Q: What surface does the binder cover on this target, an ArsR family transcriptional regulator from Desulfovibrionales?

A: A largely helical patch of small and hydrophobic side chains, bordered by charged ones. The structures and binding effects here are computed rather than measured, and may be mistaken.

Q: The target sequence is: MSTFAQLVTEDRRLVILRVLSEDPGYATNTSLLHAALGTLGHNCTRDQVATDANWLQEQALVTVEPSGPVTLVRLTGRGEDVAAGRATVPGVRRPSPR

The starting minibinder, of 90 residues, is: SRKEAVLAIASEIVRKVAQLVVREFLRSGGAITEAEVARMLEPAFKSARDFLQEDLEALGGPEGDAELIRRFRRTMRREYNSVIDRVRNR

How do they meet?

A: The binder's first helix lies along target L32, A35, A36, T39 and L40, with salt bridges to E22 and D23. Its second helix meets a stretch including target S31, H34, A35, R46 and V70. Each mutant is made from and compared with the template, meaning the best design so far.

Q: Is it correct that D55E outperforms the starting template in binding the target?

A: Correct; it is predicted to do so by a wide margin. Binder D55, on the second helix, only grazes target P69, and glutamate does the same, so the contacts don't explain the gain. Glutamate keeps the charge and generally suits helices better, which may help. D55E is carried forward.

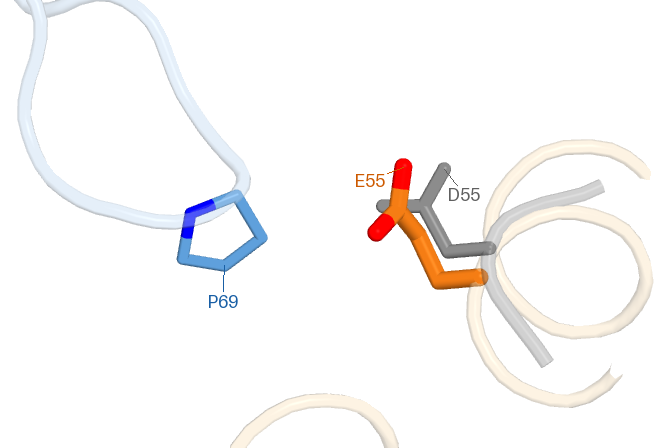
D55E beside target P69, with the old side chain gray, the new one orange and target residues blue. Each close-up shows one of several predicted models, with close polar atoms joined by dashes; the text follows the consensus of the predictions, so the two can differ.

Q: Is A44K tolerated without loss of affinity?

A: No, much of the predicted affinity is lost. Binder A44, on the second helix, rests against target A35, whereas the lysine mutant has no reliable bound arrangement. A long, charged side chain probably cannot fit where a methyl group sits.

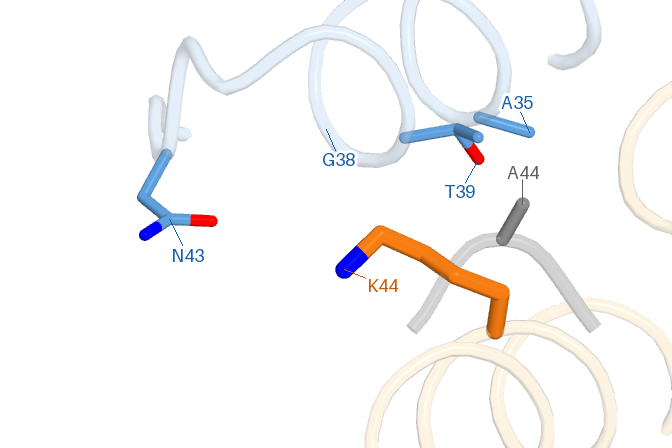
A44K with target A35, G38, T39 and N43.

Q: Is binding diminished in the S47Y mutant?

A: Yes, predicted binding is greatly diminished. Binder S47, on the second helix, hydrogen-bonds to target H34 and R46 and lies against A35. The mutant cannot be placed with confidence. Tyrosine keeps a hydroxyl, but its bulky ring likely holds it too far out for those bonds.

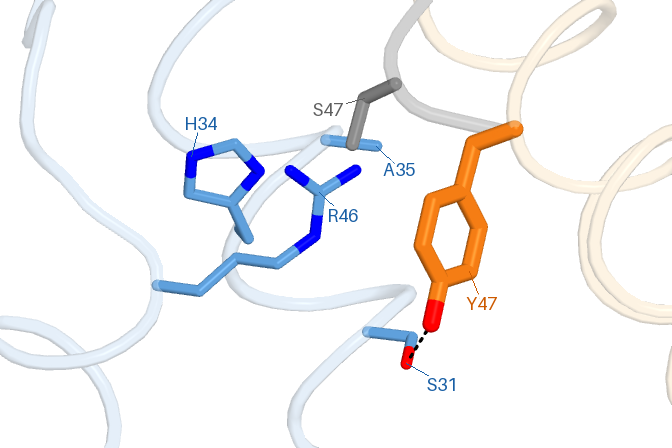
S47Y with target S31, H34, A35 and R46.

Q: Does F51V outperform the template?

A: No, it is predicted to underperform badly. Binder F51, on the second helix, covers target S31 and V70, and with valine no dependable complex emerges. Valine is hydrophobic too, but presumably too short to span that surface.

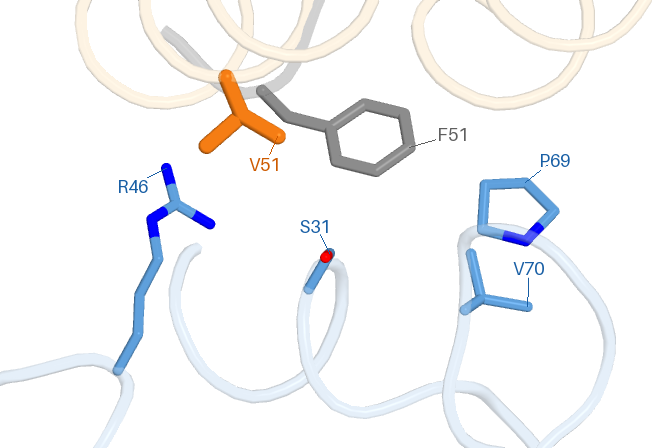
F51V laid onto the earlier design's pose, with target S31, R46, P69 and V70.

Q: Is A44V tolerated?

A: No, computed affinity falls steeply. Alanine's contact with target A35 gives way to an uncertain binding position. Since valine is uncharged, bulk looks like the problem it shares with lysine.

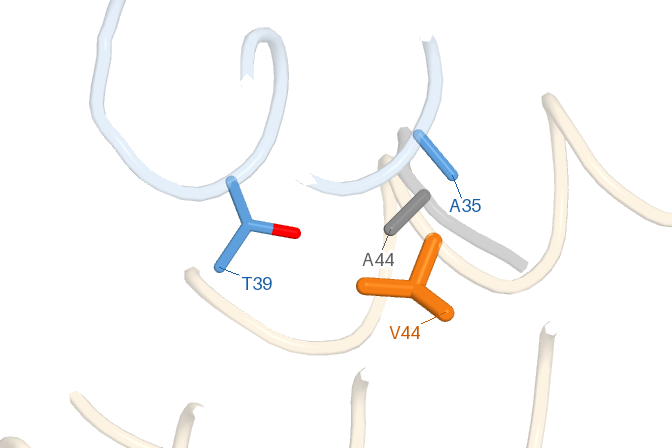
A44V with target A35 and T39.

Q: Does I13L diminish binding?

A: Yes, severely, according to the prediction. Binder I13, on the first helix, nestles against target S31 and L32, while the leucine mutant finds no convincing fit. The two residues are the same size, so shape may matter: isoleucine branches at the beta carbon, next to the backbone, and leucine one carbon farther out.

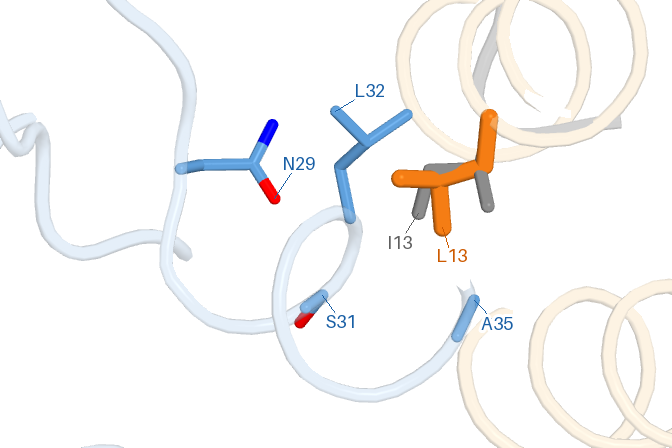
I13L with target N29, S31, L32 and A35.

Q: Would it be correct to say I13V outperforms the template?

A: No, predicted performance is on par. Valine still meets target S31 and L32, while binder I9 and F51 gain contact with target P69, and binder P43 with target G38. Valine shares isoleucine's early branch, which supports the argument from shape. The template keeps I13.

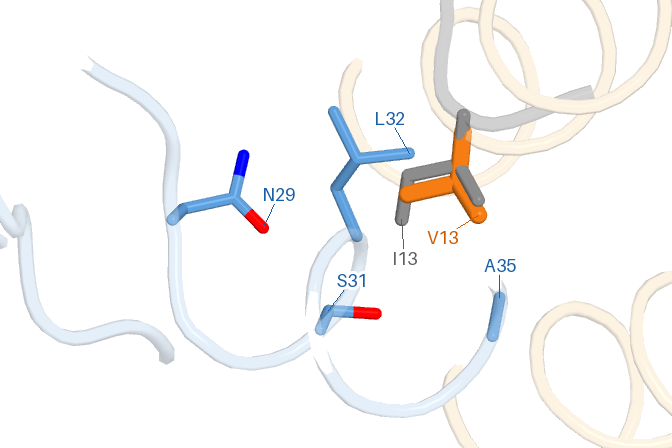
I13V with target N29, S31, L32 and A35.

Q: Is S47D tolerated without losing affinity?

A: No, modelled affinity drops. Aspartate retains the hydrogen bond to target H34 and adds one to the backbone of A35, and a salt bridge replaces serine's side-chain hydrogen bond to R46. At target T39, binder M40 gains a backbone hydrogen bond while binder V21 loses contact. Stripping water from a charged group may cost more than the new bonds repay.

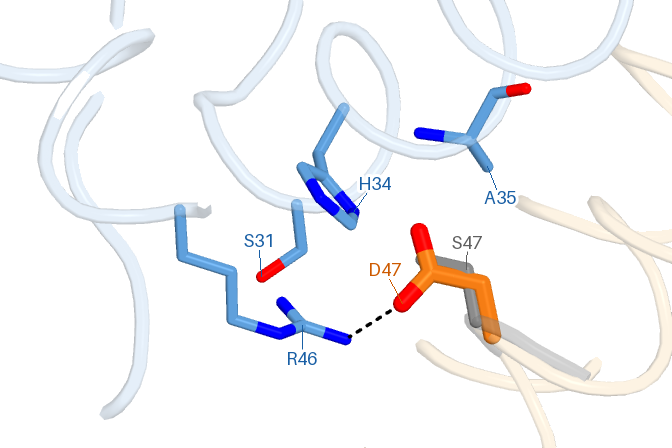
S47D with target S31, H34, A35 and R46.

Q: Is binding diminished with A44G?

A: No, it is predicted to be enhanced. Glycine only brushes target A35 and T39, but binder L20 now reaches target T39 and binder P43 meets target G38. Binder V21 leaves T39, and binder E24 is no longer near the like charge of target E22. Removing the methyl group may let the helices settle more snugly on the target, outweighing glycine's usual cost to a helix. A44G joins D55E in the template.

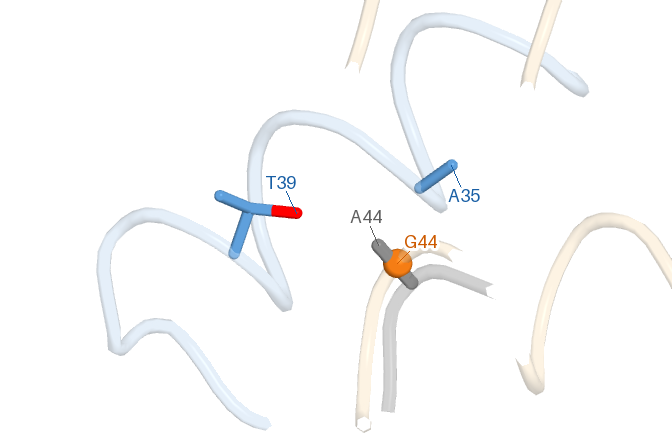
A44G with target A35 and T39.

Q: Does G44N outperform this new template?

A: No, its predicted binding is far weaker. Asparagine gains a hydrogen bond to target T39, but the salt bridges from binder K16 and R27 to target D23 and E22 disappear, as does binder V17's contact with target A35. A side chain here seems to act as a wedge, disturbing even the other helix.

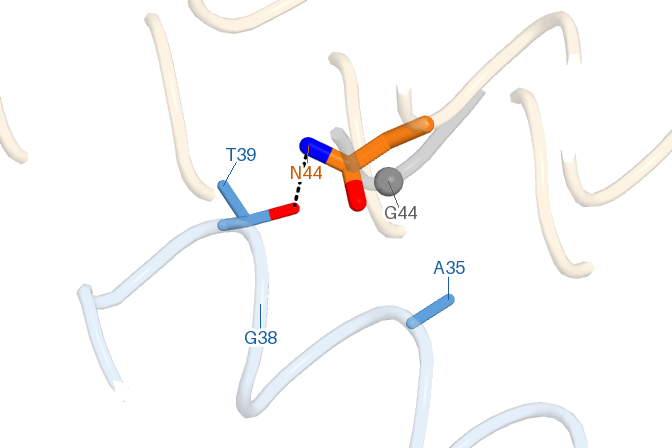
G44N with target A35, G38 and T39.

Q: Can the binder take V17H without loss of affinity?

A: No, a large loss is expected. Like valine, histidine at this first-helix position touches target A35 and T39, and it adds a hydrogen bond to T39. Its neighbours rearrange, however: binder V6, I13 and L20 lose target P69, S31 and T39 respectively, and binder E24 again approaches target E22. Binder I9 and K16 gain packing against target P69 and D23, apparently too little to offset a larger, polar ring in mid-interface.

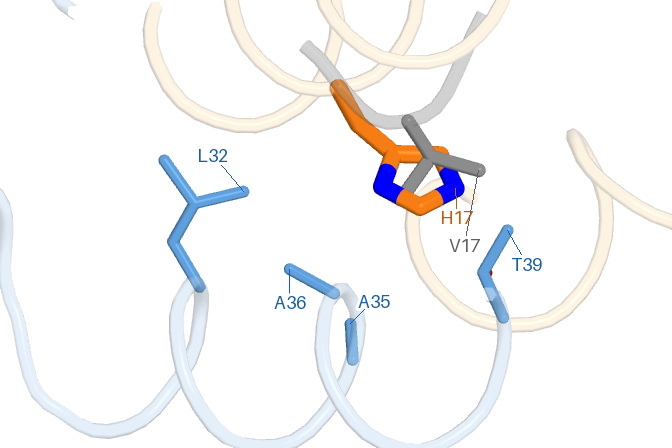
V17H with target L32, A35, A36 and T39.

Q: Is binding diminished in the L7F mutant?

A: No, predicted binding is about the same. Neither leucine nor phenylalanine at this first-helix position keeps lasting contact with the target, which probably explains the indifference. A salt bridge appears between binder E54 and target R46 without evident benefit, and L7 stays.

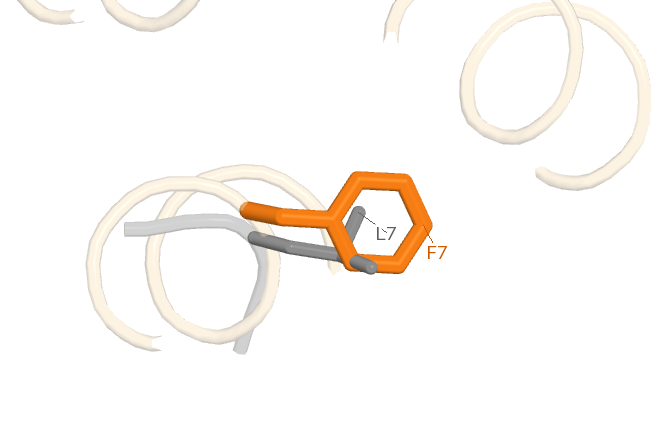
L7F, with no target residue near enough to be drawn.

Q: Is it fair to say F51H outperforms the template?

A: No, it underperforms in the prediction. Histidine stays against target S31 and hydrogen-bonds to it, but gives up target V70, and binder V6 loses target P69. Taken with F51V, this suggests that a ring helps and a large nonpolar one serves best.

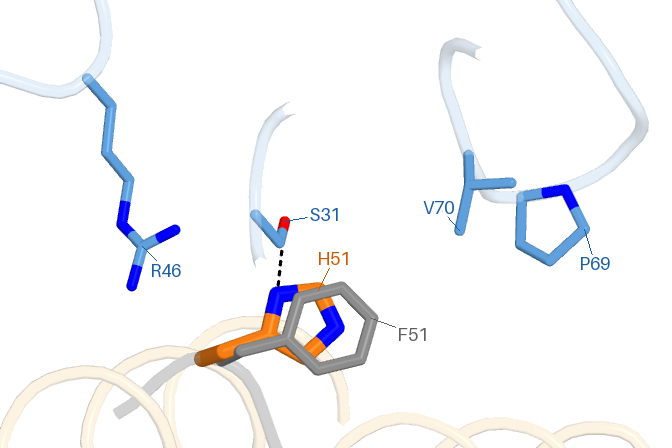
F51H with target S31, R46, P69 and V70.

Q: Is I13V tolerated now that the template carries G44?

A: Yes, with computed affinity essentially unchanged. Valine again holds target S31 and L32, and binder F51 and E55 pick up contact with target P69. Isoleucine's extra carbon appears dispensable in both backgrounds, but the change is not carried forward.

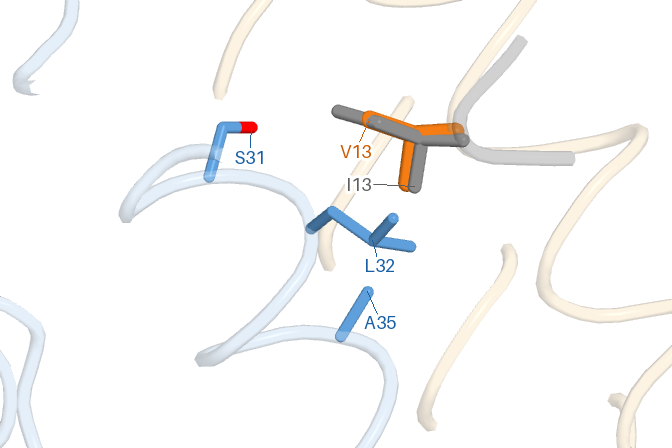
I13V with target S31, L32 and A35.

Q: Does M40F diminish binding?

A: Yes, modelled binding is diminished. Binder M40, on the second helix, only skims target T39 in this template, and phenylalanine does no more. Meanwhile binder L20 loses target T39 and L40. The rigid ring may disturb nearby packing that flexible methionine accommodates.

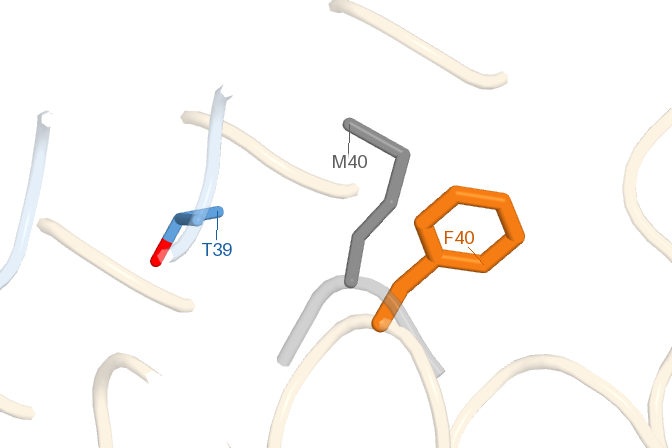
M40F with target T39.

Q: Does S47M outperform the template?

A: No, it is predicted to fall far short. Methionine lies against target H34, A35 and G38 but lacks serine's hydrogen bonds. Binder L20 loses target T39 and L40, and binder P43 loses target G38, though binder E54 gains a salt bridge to target R46. Alongside tyrosine and aspartate, this points to a site for a small, neutral hydrogen-bonding residue.

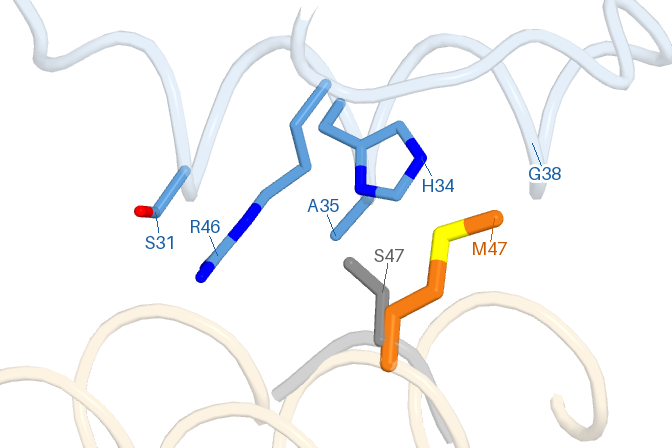
S47M with target S31, H34, A35, G38 and R46.

Q: Which design comes out best overall?

A: D55E+A44G, which is predicted to bind far better than the start and has a confidently modelled interface. Its sequence is: SRKEAVLAIASEIVRKVAQLVVREFLRSGGAITEAEVARMLEPGFKSARDFLQEELEALGGPEGDAELIRRFRRTMRREYNSVIDRVRNR

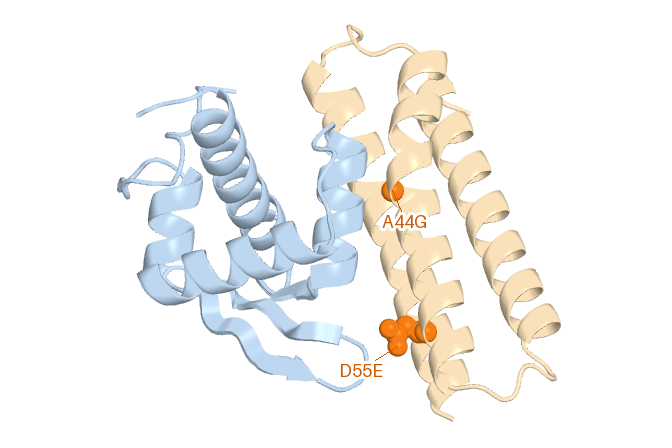
The whole final complex, with the target pale blue, the binder pale orange and the D55E+A44G changes as orange spheres.

Q: What does this target want from a binder?

A: The predictions favor a close, mostly nonpolar fit with charge pairs at the rim. On the binder's first helix, that means beta-branched isoleucine or valine at 13 against target S31 and L32, compact V17 against A35 and T39, and L20 across A36, T39 and L40. Binder V6 and I9 cover target P69 and V70. Binder K16 pairs with target D23, and binder R23 and R27 with target E22, though the case for these, as for V6, I9 and L20, rests on contacts alone.

On the second helix, the predictions favor glycine at 44 facing target A35 and T39, serine at 47 bonding to H34 and R46, and phenylalanine at 51 spanning S31 and V70. They also prefer glutamate to aspartate at 55 and methionine to phenylalanine at 40, despite little direct contact. They argue against bulk at 44 or 47, leucine at 13, histidine at 17 and a smaller or more polar residue at 51. A new hydrogen bond or salt bridge is not expected to pay off when it costs the surrounding fit.